# Tuning a nanobody against a Rhodococcus ANTAR protein

The target was an ANTAR domain-containing protein from Rhodococcus sp. NBC_00297, and the binder was a 120-residue nanobody.

Target sequence: MSQHQPADSPDDTKQAARLRSALDHRRIEAMAVGIVMVIDDVGILEATARIAADAQRQGMDIHALAATICHTRIYP

Starting nanobody: QVQLQESGGGLVQAGGSLRLSCAASGSIISSSAMGWYRQAPGKQRELVAHSTSGGSTYYADSVKGRFTISRDNAKNTVYLQMNSLKPEDTAVYYCNANQFVRRSNFEFYWGQGTQVTVSS

The predicted pose of the binder on its target:
């Protein structure tokens, strides 16, 4: 009998916020890759590999390293 | 050369507050950024808050509005004020200094960590 939920229900609002956060995380990761490409003069595959390798060496979530790169390079 | 020592952790009830301190020794280069990271058992360190030498701040979505990073340059100390604590905030909290060495290379300096436990 229930055909749909209104778009502004509390559960839909929480799901939309989670989606926006996930998209923002991917944007931050992509920005970090681009920064490394420019700074290190390397292609996208090598820049991506360097970020992943450094995150693993430091025991960091890759999002944590990407945010650190962006924050220190974009917002001195 | 840089040495970091965290303090201020402990056991606190949900909804409570703690203030973590990170005392730095040695010289801090003007381009150094300071941060707080946390690690729950079986997980990797996640960024909690970050402060650049220029005063820009960043917070993880999970702590925005509840946590505040600040610096006291005279005491060479960084703080994390944690309000409205939740059981999900339970972790070892690490202070971090990162210095840009050359190109995209960072040198990361980590403290030993301080345990924060939030009971329900």
């Amino acid at each position: 009998m229930s055909q749909h939920q209104p778009a502004d229900s509390p559960d839909d609002t929480k799901q939309a916020a989670r989606l926006r956060s996930a998209l923002d995380h991917r944007r931050i990761e992509a920005m970090a890759v681009g920064i490394v490409m420019v700074i290190d003069d390397v292609g996208i595959l090598e820049a991506t590999a360097r970020i992943a390798a450094d995150a693993q060496r430091q025991g960091m979530d890759i999002h944590a390293l990407a945010a650190t790169i962006c924050h220190t390079r974009i917002y001195p | 050369q840089v040495q970091l020592q965290e303090s201020g952790g402990g056991l606190v009830q949900a909804g409570g507050s703690l203030r973590l301190s990170c005392a730095a020794s040695g010289s801090i280069i003007s381009s150094s950024a300071m941060g707080w990271y946390r690690q729950a058992p079986g997980k990797q360190r996640e960024l909690v808050a970050h402060s650049t030498s220029g005063g820009s701040t960043y917070y993880a979505d999970s702590v925005k509005g509840r946590f505040t990073i600040s610096r006291d340059n005279a005491k060479n100390t960084v703080y994390l004020q944690m309000n409205s604590l939740k059981p999900e905030d339970t972790a070892v909290y690490y202070c971090n200094a990162n210095q840009f060495v050359r190109r995209s290379n960072f040198e990361f300096y980590w403290g030993q960590g301080t345990q924060v436990t939030v009971s329900s």

The site was largely helical, taking in the target's V36–D40, R50–Q58 and A64–R73, with loops at G59–D61 and Y75–P76. The nanobody met it with CDR2, CDR3 and framework residues. Numbering is sequential along each chain and follows no antibody scheme.

All structures and binding changes here were computed from modelled interfaces, and none was measured. Each round made one swap in the reference, the best nanobody so far.

## Round 1: S51→F

S51→F in the binder's CDR2 sharply weakened predicted binding. Serine had only grazed the target's H71, and with phenylalanine the model found no reliable pose. The ring may have been too bulky for this position.

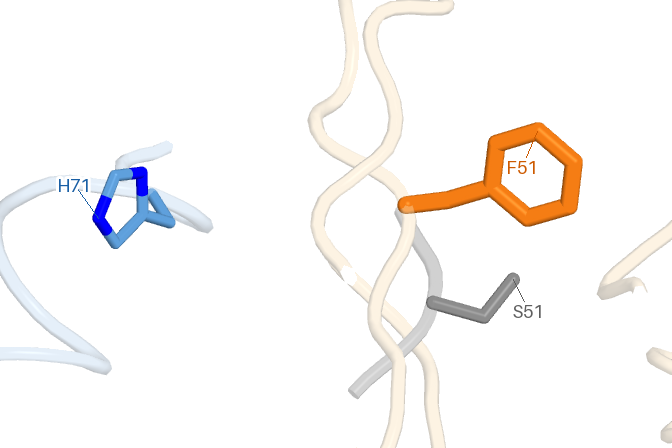
S51→F beside the target's H71, with the old side chain gray, the new one orange and target residues blue. The close-ups each come from a single predicted structure, whose polar contacts are dashed; the discussion ignores those that don't recur across predictions.

## Round 2: G54→F

The model suggested that G54→F left affinity far lower than before. This CDR2 glycine had brushed the target's P76, whereas the variant could not be placed with confidence. A large aromatic group may have crowded the loop.

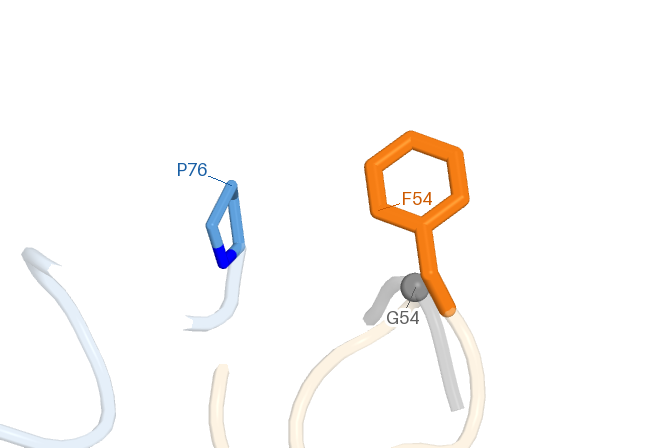
G54→F near the target's P76, overlaid on the reference pose.

## Round 3: Y58→Q

The predicted interaction of the Y58→Q variant lost much of the reference's strength. The CDR2 tyrosine had rested against the target's A67 and H71. Glutamine gave no dependable complex, perhaps because a polar amide replaced the ring's nonpolar surface.

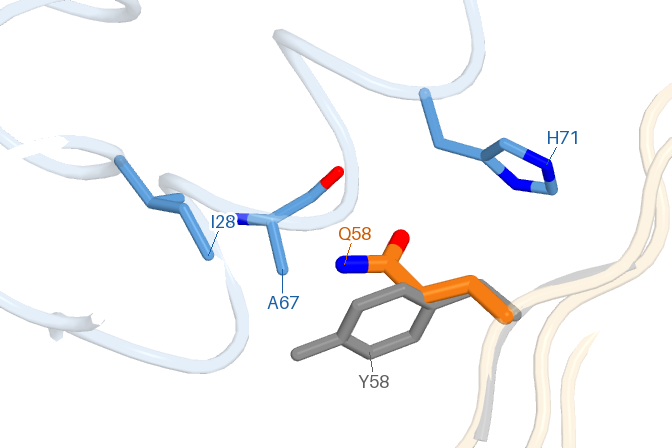
Y58→Q overlaid on the reference pose, with the target's I28, A67 and H71.

## Round 4: G54→D

In this model, G54→D appeared to leave the binder much worse at binding. The light touch on the target's P76 gave way to an uncertain pose. P76 ends the target chain, so its terminal carboxylate may have repelled aspartate.

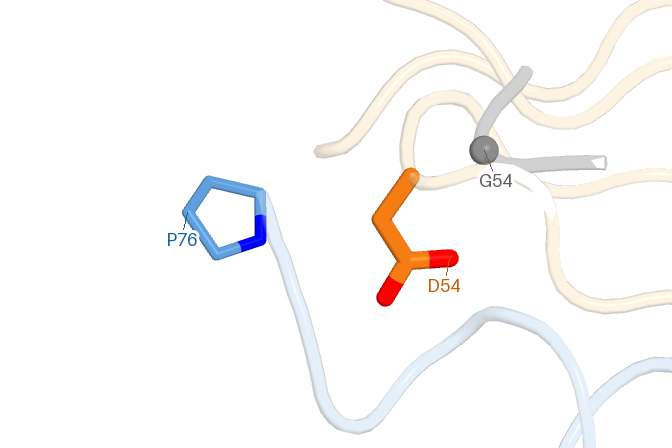
G54→D beside the target's P76.

## Round 5: T57→I

T57→I in CDR2 strengthened predicted binding, and the variant became the reference. Isoleucine, like threonine, only skimmed the target's H71, but the binder's neighboring S56 now packed against the target's Y75. The benefit may have been indirect, through a small adjustment of the loop.

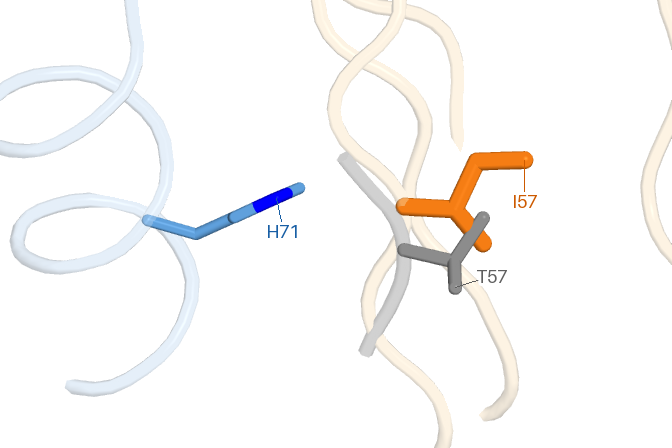
T57→I near the target's H71.

## Round 6: Y58→N

The model suggested that Y58→N lowered affinity greatly. Tyrosine's packing against the target's A67 and H71 was not replaced by any convincing arrangement. As with glutamine, an amide seemed a poor substitute for nonpolar surface.

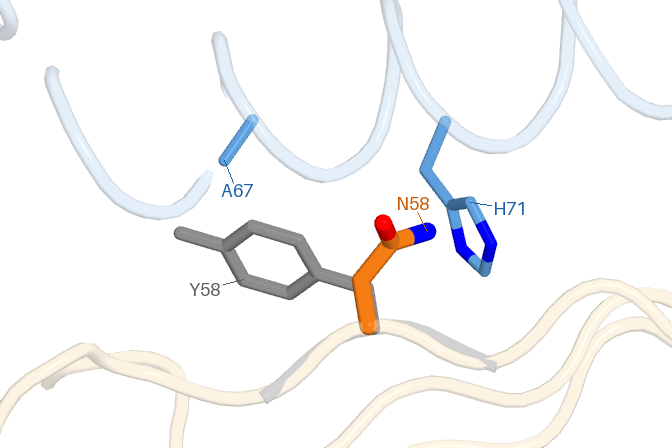
Y58→N overlaid on the reference pose, beside the target's A67 and H71.

## Round 7: R102→G

The R102→G variant kept about the predicted strength of the reference and was not adopted. Neither residue held a lasting contact with the target, which probably explains why this CDR3 position could lose its side chain and charge.

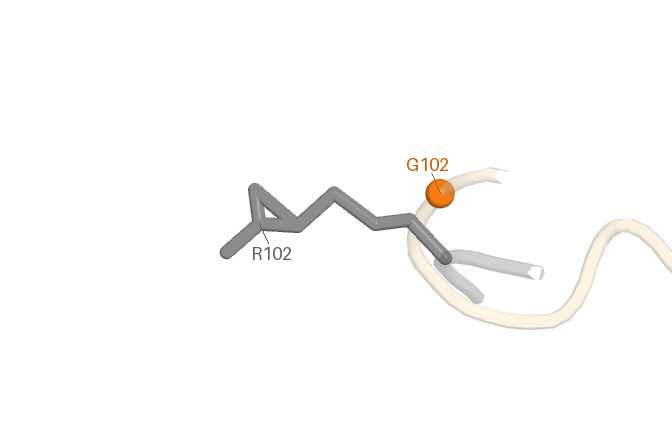
R102→G, with no target residue close enough to draw.

## Round 8: F108→Q

In this model, F108→Q made the nanobody a far poorer binder. The CDR3 phenylalanine had lain against the target's Q58, M60 and L65, and glutamine yielded no trustworthy pose. Methionine and leucine form a greasy patch that a polar side chain would probably cover poorly.

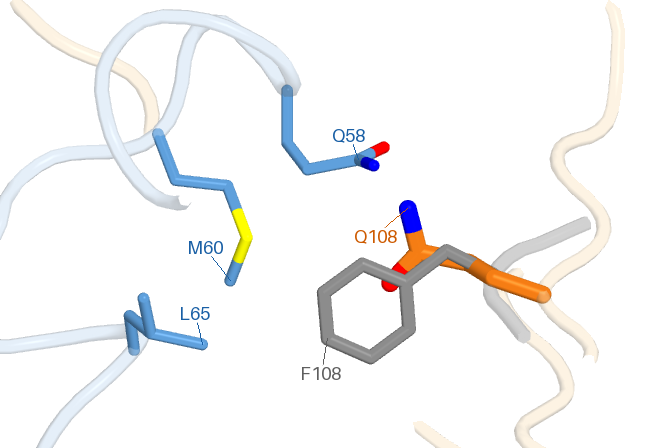
F108→Q overlaid on the reference pose, with the target's Q58, M60 and L65.

## Round 9: R103→Y

R103→Y in CDR3 improved predicted binding and joined T57→I in the reference. Arginine had hydrogen-bonded to the backbone of the target's D40. Tyrosine packed among the target's V36, I39, R50, I51, D54 and I69, hydrogen-bonded to D54, and used its own backbone to bond with D40. Its ring and hydroxyl seemed well matched to a hydrophobic pocket with a polar rim.

Elsewhere, the binder's Q44, R45 and H50 gained packing against the target's G59, M60 and T72, respectively, while the binder's F106 lost contact with I69.

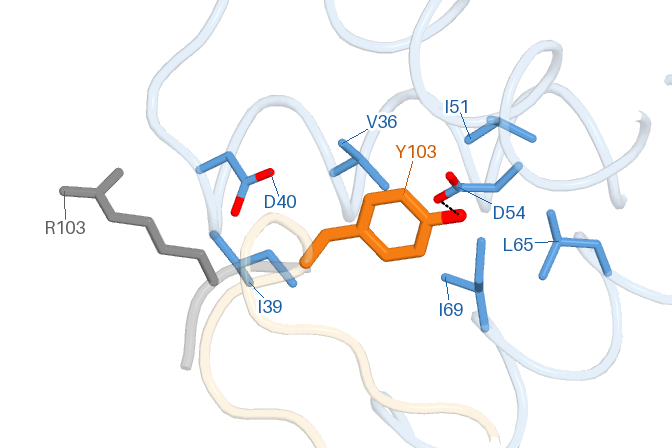
R103→Y among the target's V36, I39, D40, I51, D54, L65 and I69.

## Round 10: N98→T

The model suggested that N98→T left affinity roughly where it was, so asparagine stayed. Its hydrogen bond from CDR3 to the target's T72 was exchanged for a faint contact with T68. The binder's F106 regained the target's I69, while its Q44, S56 and F100 each lost some packing. The hydrogen bond appeared dispensable.

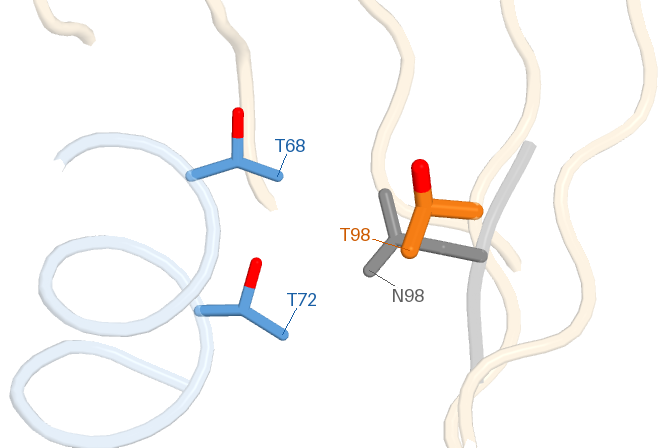
N98→T beside the target's T68 and T72.

## Round 11: Y58→D

The modelled interaction of the Y58→D variant fell far below that of the reference. Tyrosine had packed against the target's H71, but aspartate produced no credible pose. Like the amides, a carboxylate is costly to strip of water, which may explain the loss.

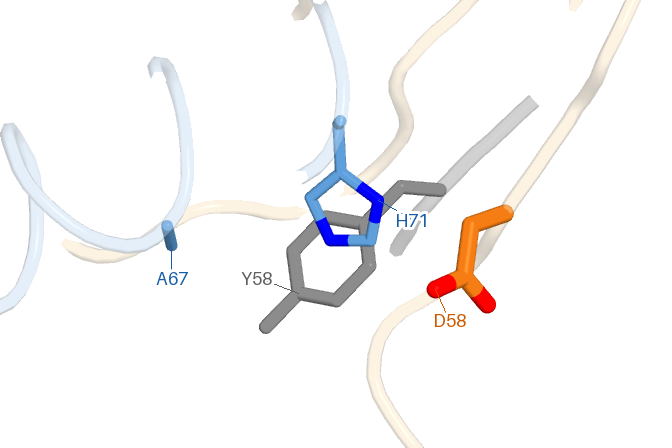
Y58→D near the target's A67 and H71.

## Round 12: T52→V

In this model, T52→V appeared to impair binding severely. The CDR2 threonine had packed against the target's H71 and Y75 and hydrogen-bonded to the Y75 backbone. With valine, the pose became uncertain. Valine has nearly the same shape but no hydroxyl, pointing to the hydrogen bond as the likely missing piece.

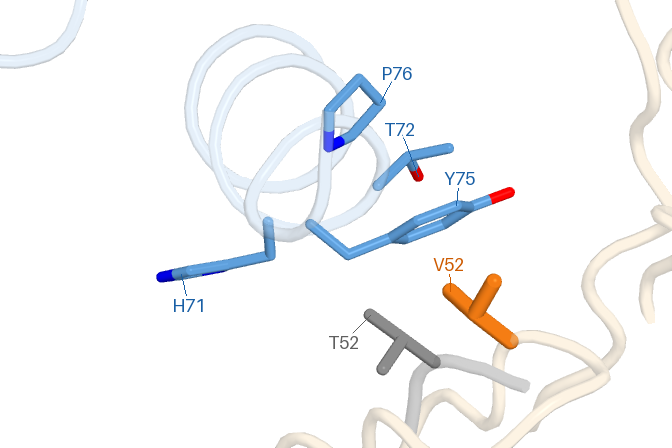
T52→V with the target's H71, T72, Y75 and P76.

## Round 13: A33→S

A33→S in CDR1 weakened predicted binding. Both residues just reached the target's T72, but neighboring contacts suffered. The binder's T52 and S56 lost packing against the target's Y75 and H71, respectively, and its N98 lost the hydrogen bond to T72. Even an added hydroxyl may have disturbed a snug spot.

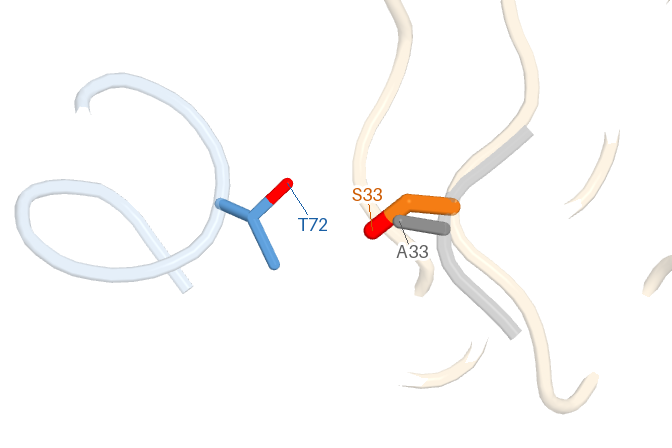
A33→S beside the target's T72.

## Round 14: A33→V

The model suggested that A33→V left affinity much lower. Alanine had sat at the edge of contact with the target's T72, and valine gave no reliable complex. Together with the serine result, this implied little room for anything beyond a methyl group.

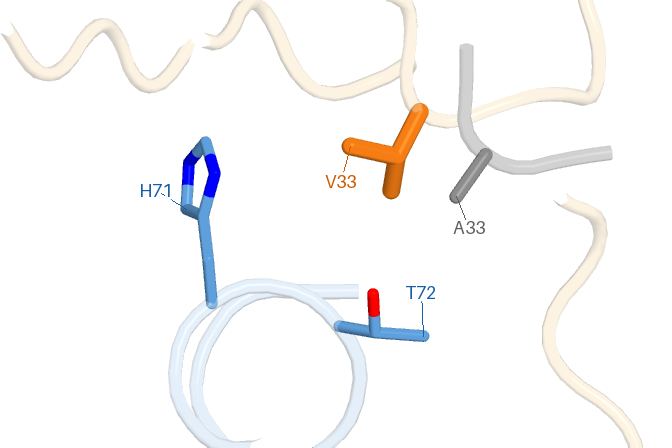
A33→V near the target's H71 and T72.

## Round 15: Y58→L

The Y58→L variant gained predicted strength over the reference and replaced it. Leucine packed against the target's H71 as tyrosine had, although the binder's H50 lost its packing against T72. Set beside glutamine, asparagine and aspartate, this suggested a need for nonpolar surface, aromatic or not. The contacts did not explain why leucine surpassed tyrosine.

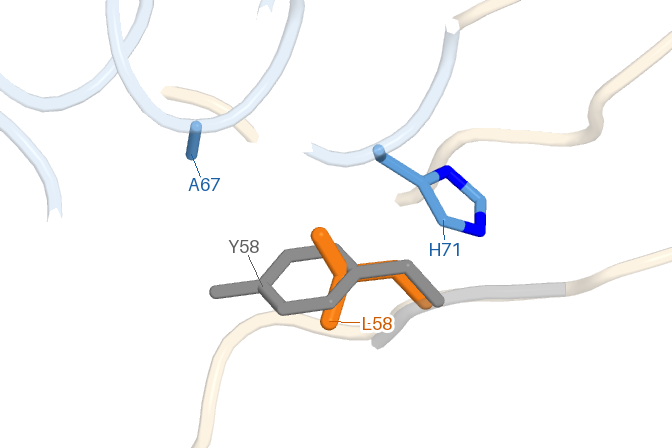
Y58→L beside the target's A67 and H71.

## Round 16: F100→T

In this model, F100→T appeared to leave binding about the same, and phenylalanine was retained. That CDR3 residue had packed against the target's I69, T72 and R73, with its backbone hydrogen-bonded to R73. Threonine merely grazed R73. The contacts gave no clear reason why this cost so little.

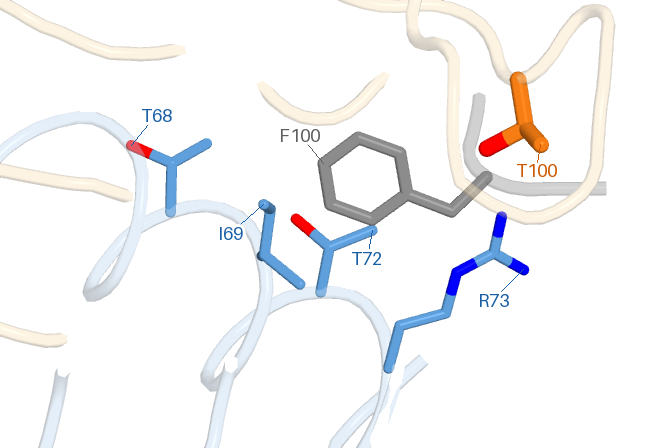
F100→T with the target's T68, I69, T72 and R73.

## Round 17: N98→Q

N98→Q left predicted binding essentially unchanged and was not carried forward. In this reference, asparagine only brushed the target's T68 and T72. The longer glutamine packed against T68 and hydrogen-bonded to T72, but the binder's F100 lost contact with I69, perhaps offsetting the gain.

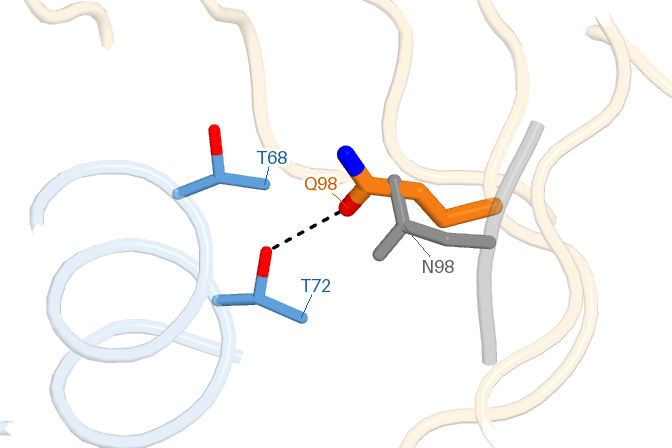
N98→Q beside the target's T68 and T72.

## Round 18: G54→N

The model suggested that G54→N left affinity near its previous level, so glycine remained. Where glycine had skimmed the target's P76, asparagine packed against it and hydrogen-bonded to its backbone. The binder's H50 and F106 also picked up the target's T72 and D54, respectively, with no net benefit.

Being small and neutral may have spared asparagine the losses seen with phenylalanine and aspartate, though those were tried in an earlier reference.

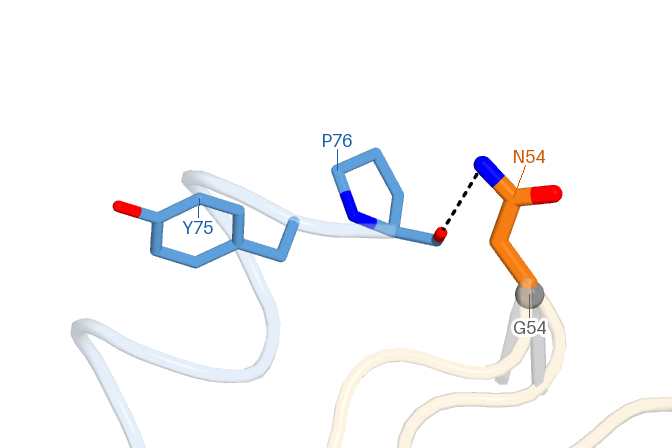
G54→N near the target's Y75 and P76.

## Round 19: N98→Y

The N98→Y variant lost predicted strength against the reference. Asparagine's light contacts with the target's T68 and T72 gave way to tyrosine packing against T72, while the binder's F100 lost its own contact there. Since threonine and glutamine were tolerated, the bulkier ring may have crowded its neighbor.

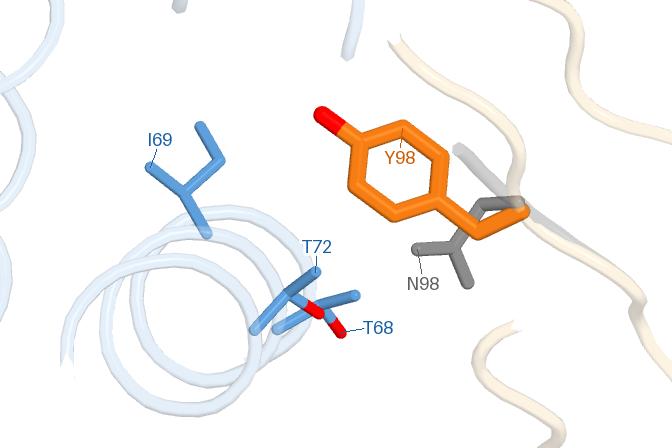
N98→Y among the target's T68, I69 and T72.

## The resulting design

The best design was the one from round 15, carrying T57→I, R103→Y and Y58→L. Its predicted binding was far better than that of the starting nanobody, although the modelled interface was only moderately confident.

Final nanobody: QVQLQESGGGLVQAGGSLRLSCAASGSIISSSAMGWYRQAPGKQRELVAHSTSGGSILYADSVKGRFTISRDNAKNTVYLQMNSLKPEDTAVYYCNANQFVRYSNFEFYWGQGTQVTVSS

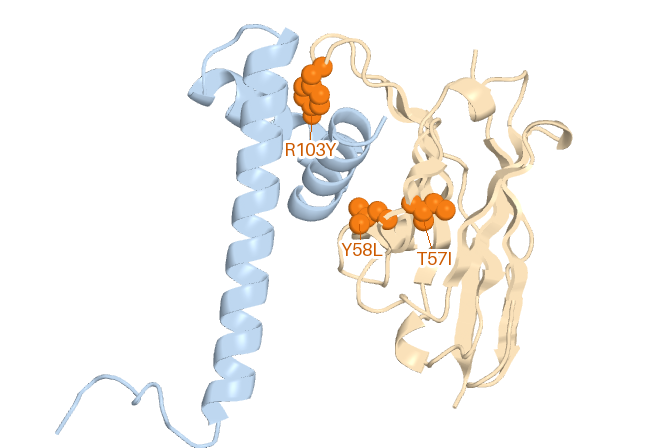
The whole final complex, with the target pale blue, the binder pale orange and side chains that differ from the start as orange spheres.

## What this target wants from a binder

In CDR3, the predictions favored tyrosine at 103, filling the target's pocket around V36, I51 and I69 while hydrogen-bonding to D54, and hydrophobic F108 over the target's M60 and L65. In CDR2, around the target's H71 and Y75, they favored the hydroxyl of T52, isoleucine at 57 and a nonpolar side chain at 58, with leucine the best tried. The framework's Y37, Q44, R45, L47 and W110 contacted the target between Q58 and T68, but were never varied.

The predictions disfavored enlarging the binder's A33, placing bulky rings at 51, 54 or 98, putting aspartate at 54, removing the hydroxyl at 52, or using the polar replacements tried at 58 and 108. Positions 100 and 102 each tolerated a smaller residue, and extra hydrogen bonds from 54 or 98 brought no predicted gain.